Scientist: The binder covers a mostly helical surface on a helix-turn-helix transcriptional regulator from Megamonas.

The target is: KNPLHLGMGSMSKQYRLSKACTLLRKTSLSITDISYTVGFQHAPYFTKLFTQYIGETPSEYRKEYMRFGEDSFS

The starting minibinder, 79 residues long, is: QHSVEDVIALATGDARELLQLIAADPGEEYSPDQLLRTAERSMQAHVNNVADDGASGEELERARSALRQIRAIIERVRQ

A model of the two together, with the target as the first chain:
């Protein structure tokens, strides 16, 4: 079911943020490169949106994953 | 007293684009003060991201310059 908002940008933003989470977990690409890869043209705004929708900054999200994922397995 | 439009007009470059994008957020309404503080927090977080990622010095300086501009605007409108 589509959101009630008729502008397609917000659906696209949510989808792009989900892709950004995947890239944060699976790659070492910089936060800026991830923002452009998923289709944002302004990395500081990407950070604002990511934090608003995900609840933490992209850097915090990646650090949390790396702490529990890779560092736990030597 | 400054409007949202006045605040945006004081900025240039990356700072202005950030203010414009935040002000256009659907479902969000910002006072001029809230707009500036949101932009400051977002740009500070971006500076931290760039620094932590070891990005080029040009990228880091561009981010720091935009943050300084936002802070200067906050000081200006506080008067």
């Amino acid at each position: 079911k589509n959101p009630l908002h008729l502008g397609m940008g917000s659906m696209s933003k949510q989808y792009r943020l989900s892709k950004a989470c995947t890239l944060l977990r699976k790659t070492s690409l910089s936060i800026t490169d991830i923002s452009y890869t998923v289709g944002f043209q302004h990395a500081p705004y990407f950070t604002k949106l990511f934090t608003q929708y995900i609840g933490e900054t992209p850097s915090e999200y990646r650090k949390e994953y790396m702490r529990f994922g890779e560092d736990s397995f030597s | 007293q400054h409007s949202v439009e006045d605040v945006i007009a004081l900025a240039t470059g990356d700072a202005r684009e950030l203010l414009q994008l935040i002000a256009a957020d659907p479902g969000e309404e910002y006072s001029p003060d809230q707009l500036l503080r949101t932009a400051e927090r977002s740009m500070q977080a971006h500076v931290n991201n760039v620094a932590d990622d070891g990005a080029s010095g040009e990228e880091l300086e561009r981010a720091r310059s935009a943050l300084r501009q936002i802070r200067a605007i906050i000081e200006r409108v506080r008067q």

Colleague: Its second and third helices and the loop between them make most of the contacts. All structures and binding effects here are model predictions, with no assay behind them.

Scientist: Does L21N in the binder sacrifice binding strength?

Colleague: Yes, predicted strength falls sharply. Leu21, in helix 2, lies against the target's His42 and Tyr45. Asparagine is shorter and polar, but this design has no reliable pose to show what goes wrong.

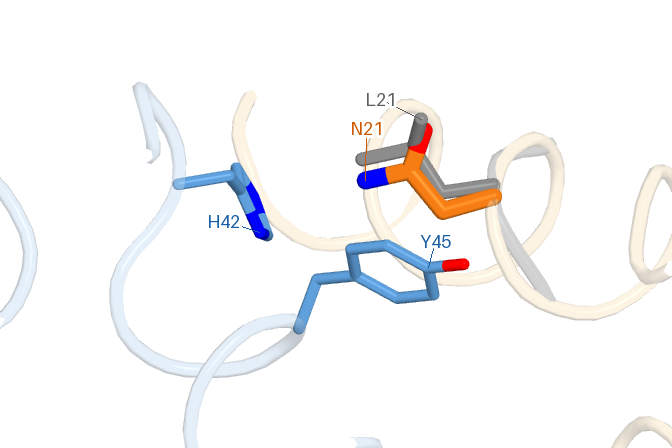
L21N overlaid on the earlier pose near His42 and Tyr45, with the old side chain gray, the new one orange and target residues blue. Each close-up shows one of several predicted models, with close polar atoms joined by dashes; the text goes by what most predictions agree on, which may be fewer bonds.

Scientist: Is Y30W with M43Y and A45L a gain or a loss?

Colleague: Seemingly a large predicted loss. The binder's loop residue Tyr30 hydrogen-bonds to target Lys48. In helix 3, Met43 rests on target Pro44, and Ala45 grazes Thr47 and Thr57. All three grow bulkier, so crowding is possible, but the placement is uncertain and no single mutation can be blamed.

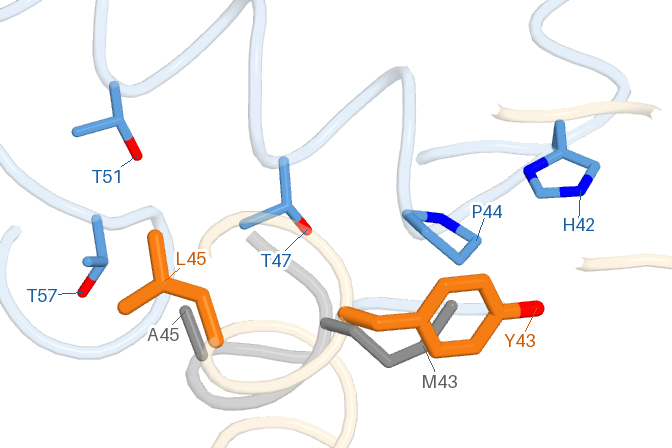
A45L and M43Y near target Pro44, Thr47 and Thr57.

Scientist: Can I order A45N alone without worrying about losing binding?

Colleague: No, binding is expected to drop steeply, and no dependable pose emerges. Alanine favors helices and needs little room, so a larger side chain may fit poorly beside target Thr47 and Thr57.

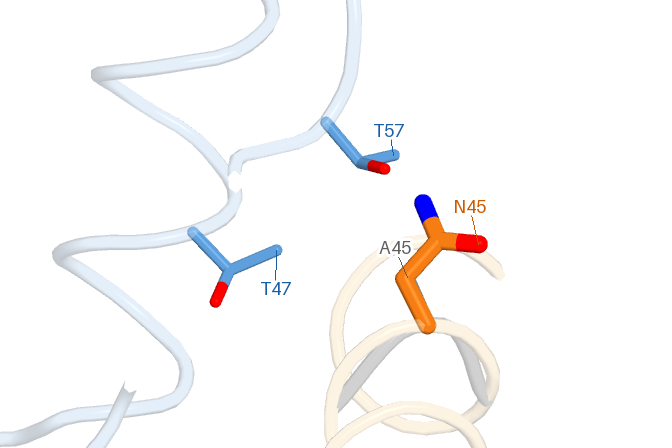
A45N overlaid on the earlier pose near target Thr47 and Thr57.

Scientist: Would L21D hurt the binder's grip?

Colleague: Yes, the modelled grip weakens. Aspartate keeps contact with target Tyr45 and trades packing on His42 for a hydrogen bond. Binder Glu17 and Asn49 gain hydrogen bonds too, while Leu18 leaves His42. Perhaps the new bonds don't repay the cost of partly burying a charge.

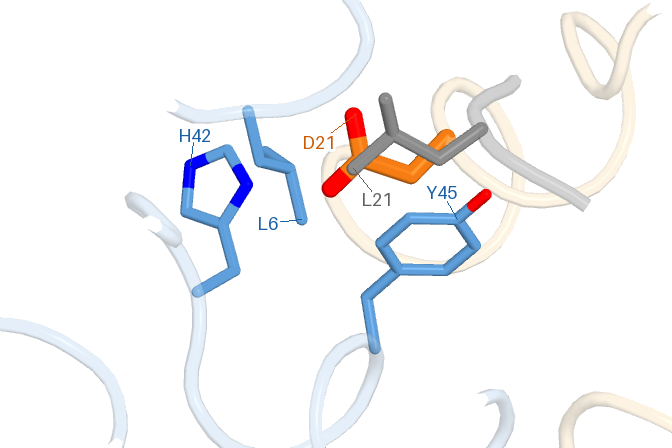
L21D beside target His42 and Tyr45.

Scientist: Does D25A do anything to binding?

Colleague: Yes, it weakens predicted binding. Asp25, in the binder's loop, hydrogen-bonds to target Tyr45 and forms a salt bridge with Lys48. Alanine can do neither and only brushes Tyr45, which suggests the acid is useful here.

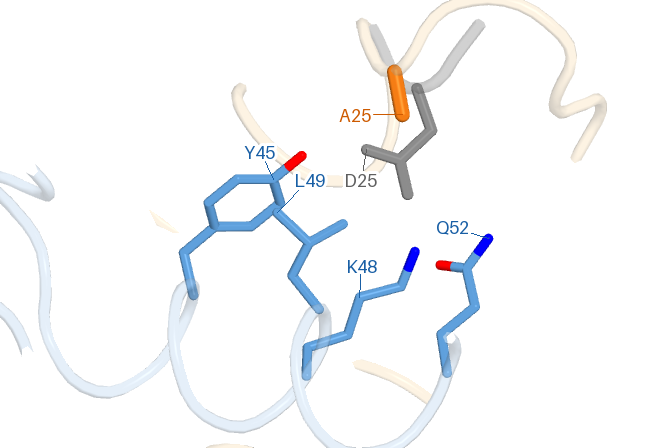
D25A near target Tyr45 and Lys48.

Scientist: Do D14N, L18I and E28K together sacrifice strength?

Colleague: Yes, a great deal, by prediction. In helix 2, Asp14 skims target His42, and Leu18 sits against His42, Pro44 and Tyr45. Glu28, in the loop, just reaches target Gln52. The mutations remove two acids and add branching near the helix backbone, but without a credible pose I can't separate their effects.

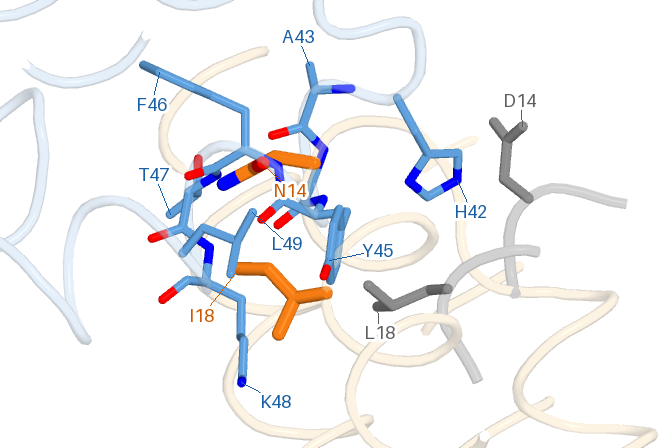
L18I and D14N overlaid on the earlier pose near target His42, Pro44 and Tyr45.

Scientist: In your view, is E17T a gain or a loss?

Colleague: Seemingly a gain in predicted binding, so it becomes the current lead. Glutamate and threonine at this helix 2 position both lean on target His42, so the contacts don't explain it. A compact, uncharged side chain may simply sit there more easily.

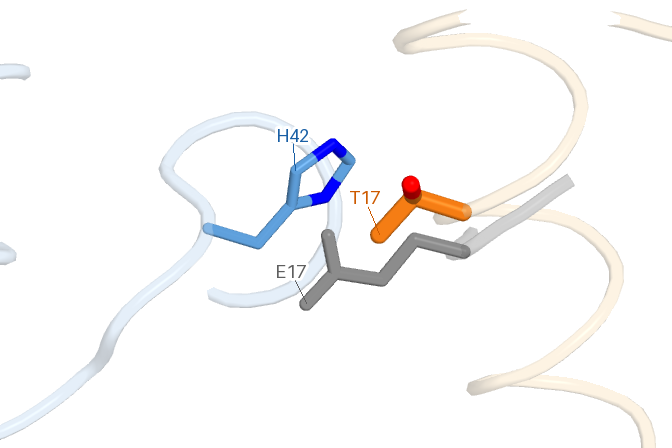
E17T beside target His42.

Scientist: Can I safely order T17L, D25E and H46Y on that lead?

Colleague: No, predicted binding drops. Leu17 still touches target His42, and Glu25 keeps the aspartate's bonds while adding packing on Tyr45. In helix 3, Tyr46 retains histidine's contacts with target Ala43 and Pro44, touches Thr47 and hydrogen-bonds to Thr32. However, binder Tyr30 and Thr38 lose Lys48. Which mutation is responsible is unclear.

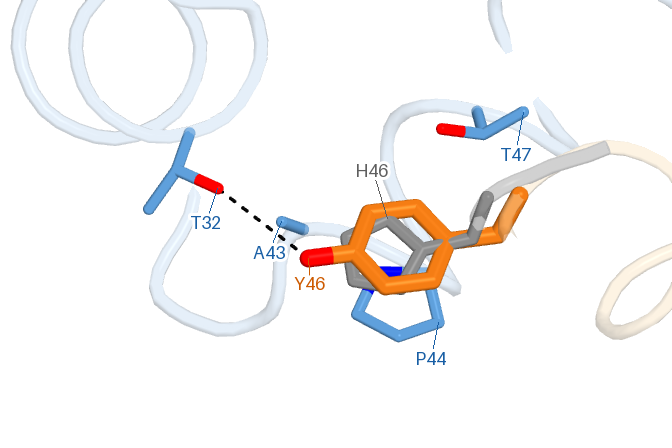
H46Y among target Thr32, Ala43, Pro44 and Thr47.

Scientist: Would N49S hurt the grip?

Colleague: No, it should improve it in the model, and it joins E17T in the current lead. Asn49, in helix 3, touches target Ile31 and hydrogen-bonds to Thr47. Serine instead bonds with target Ser59, involving both side chains and backbones. Binder His46 takes over Thr47, and Asp14 bonds to His42, although Tyr30 and Thr38 again lose Lys48. The smaller residue may let the helix settle closer.

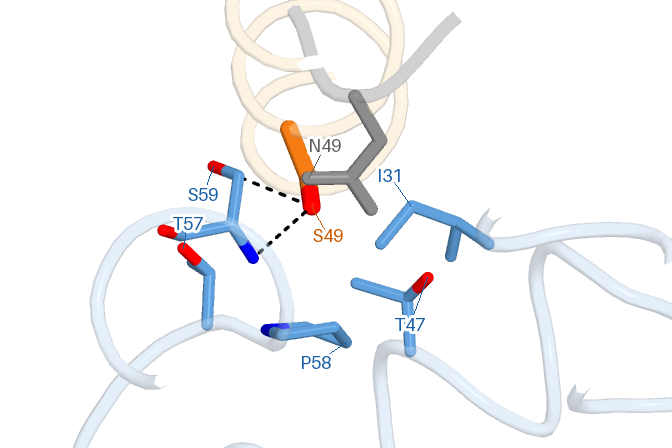
N49S near target Ile31, Thr47 and Ser59.

Scientist: Does combining D6E, L21N and D25E do anything?

Colleague: Yes, it strengthens predicted binding, and all three enter the current lead. Position 6, in helix 1, has no lasting target contact either way. Asn21 keeps target Tyr45 but lets go of His42, and binder Leu18 loses Pro44. The longer Glu25 packs against Tyr45 while preserving the hydrogen bond and the Lys48 salt bridge. That may help, but it isn't isolated. L21N alone fares very badly in the starting design, so its effect appears to depend on context.

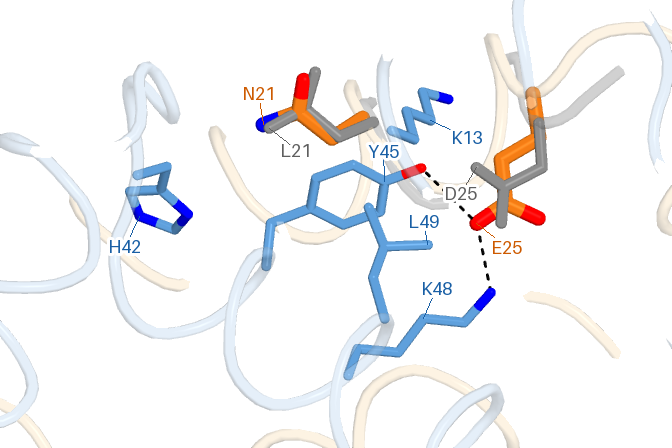
D25E and L21N near target His42, Tyr45 and Lys48.

Scientist: Do E25D, S31T and N48D sacrifice strength?

Colleague: Yes, computed strength declines. Asp25 keeps the polar bonds but no longer packs on target Tyr45. Binder position 31, in the loop, stays clear of the target, and position 48, in helix 3, loses its faint touch on Ser59. Ser49's backbone bond to Ser59 also goes. This fits a preference for glutamate at 25 without proving it.

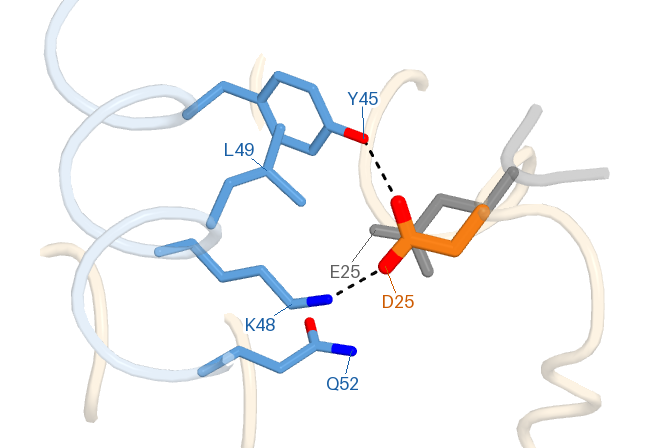
E25D near target Tyr45 and Lys48.

Scientist: Is H46K a gain or a loss?

Colleague: Seemingly a heavy loss in predicted binding. Binder His46 nestles against target Ala43, Pro44 and Thr47, hydrogen-bonding to the last. Lysine yields no trustworthy pose. A flexible, charged chain is probably a poor substitute for that compact ring.

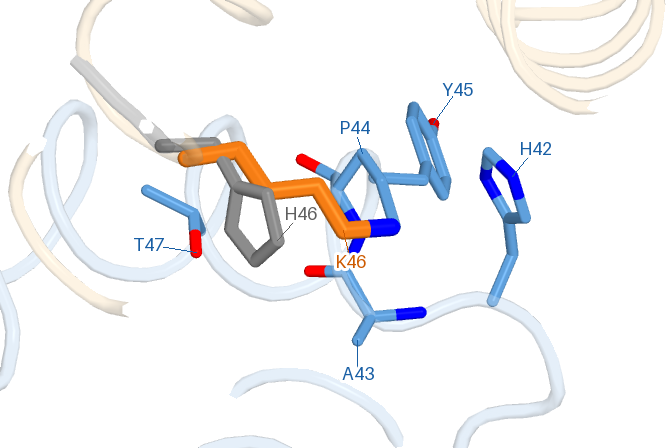
H46K overlaid on the earlier pose near target Ala43, Pro44 and Thr47.

Scientist: Can I order S49D without risking binding?

Colleague: No, expected binding falls a long way. Aspartate touches target Ile31 but gives up serine's bonds to Ser59. Binder His46 also loses Thr47, and Asp53 loses its salt bridge to target Arg62. Some packing returns elsewhere, but the larger, charged residue appears to unsettle this polar network.

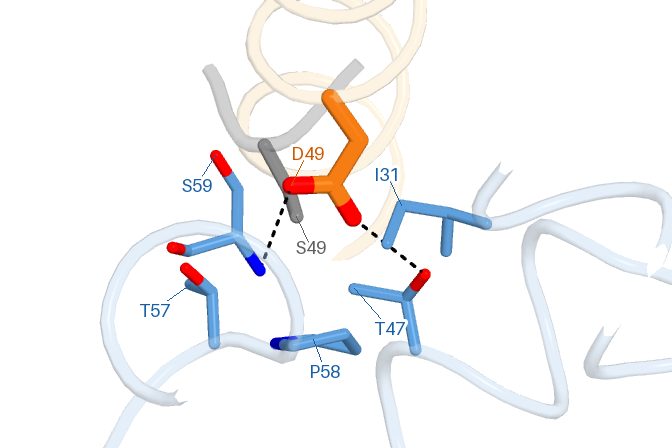
S49D near target Ile31, Thr47 and Ser59.

Scientist: Would N21T, S42R and S49L hurt the grip?

Colleague: Yes, severely, according to the prediction, and the pose is unresolved. In the lead, Asn21 touches target Tyr45, Ser42 in helix 3 touches Lys48, and Ser49 bonds to Ser59. Arginine might repel Lys48, and leucine lacks serine's hydroxyl, but neither effect is isolated.

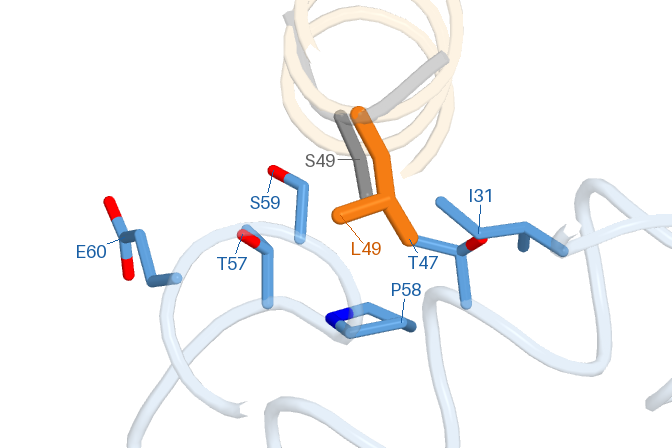
S49L overlaid on the earlier pose near target Ile31, Thr47 and Ser59.

Scientist: Does going back with S49N do anything?

Colleague: Yes, it greatly weakens modelled binding. Asparagine regains target Ile31 and Thr47 and bonds to Ser59's backbone, but loses the rest of serine's bonding there. Binder His46 is parted from Thr47, as with aspartate. Since asparagine is neutral, size looks like the shared problem.

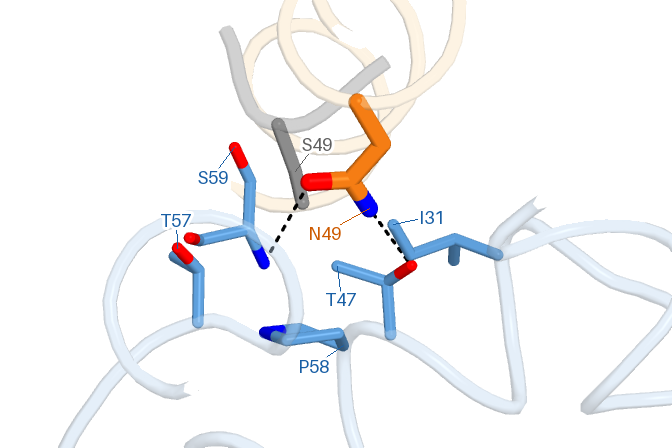
S49N near target Ile31, Thr47 and Ser59.

Scientist: Does D53N sacrifice strength?

Colleague: Yes, predicted strength drops sharply. Asp53, in helix 3, lies against target Ile31 and forms a salt bridge with Arg62. Asparagine has nearly the same shape without the charge, so the charge probably matters, though there is no firm pose to confirm it.

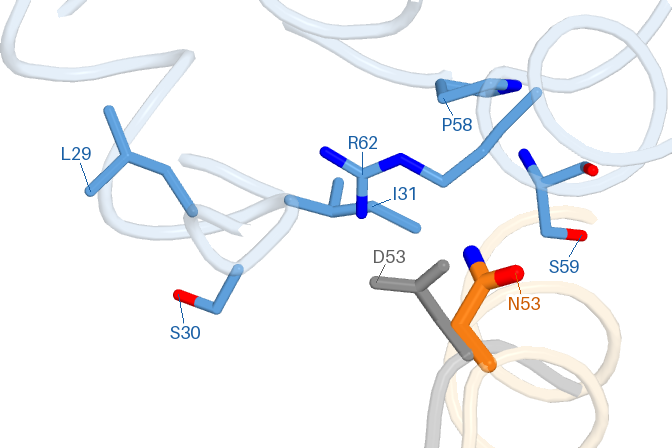
D53N overlaid on the earlier pose near target Ile31 and Arg62.

Scientist: Which design is best overall?

Colleague: The one carrying D6E, E17T, L21N, D25E and N49S. Its predicted binding is far better than the starting design's, and its interface is modelled with confidence.

Its sequence is: QHSVEEVIALATGDARTLLQNIAAEPGEEYSPDQLLRTAERSMQAHVNSVADDGASGEELERARSALRQIRAIIERVRQ

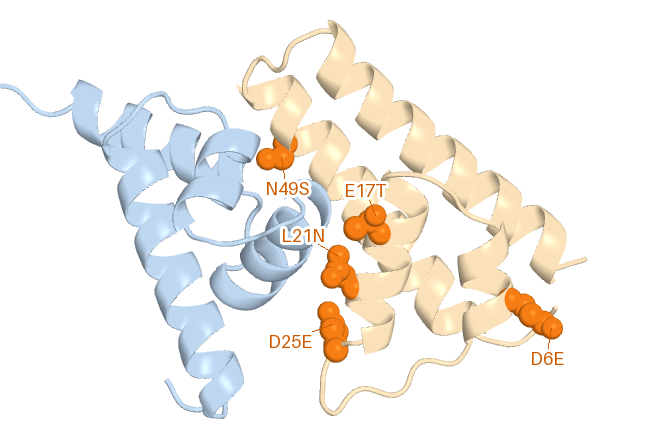
The final complex, with the target pale blue, the binder pale orange and side chains that differ from the start as orange spheres.

Scientist: So what does this target want from a binder?

Colleague: The predictions favor acids facing its basic residues: binder Glu25 at Lys48, where it also engages Tyr45, and Asp53 at Arg62. Asp52 pairs with target Lys63 too, though it is never varied. Along helix 3, they favor a small serine at 49 bonding to target Ser59, with histidine at 46 against Ala43, Pro44 and Thr47. In helix 2, threonine at 17 suits target His42, while Leu18, Asn21 and Ile22 cover Tyr45, with the asparagine succeeding only alongside other mutations.

They disfavor removing the charge at binder positions 25 or 53, enlarging Ala45 or Ser49, and placing lysine at 46 or aspartate at 21. A new hydrogen bond is no guarantee of a predicted gain, so judge each mutation by what happens to its neighbors' contacts as well.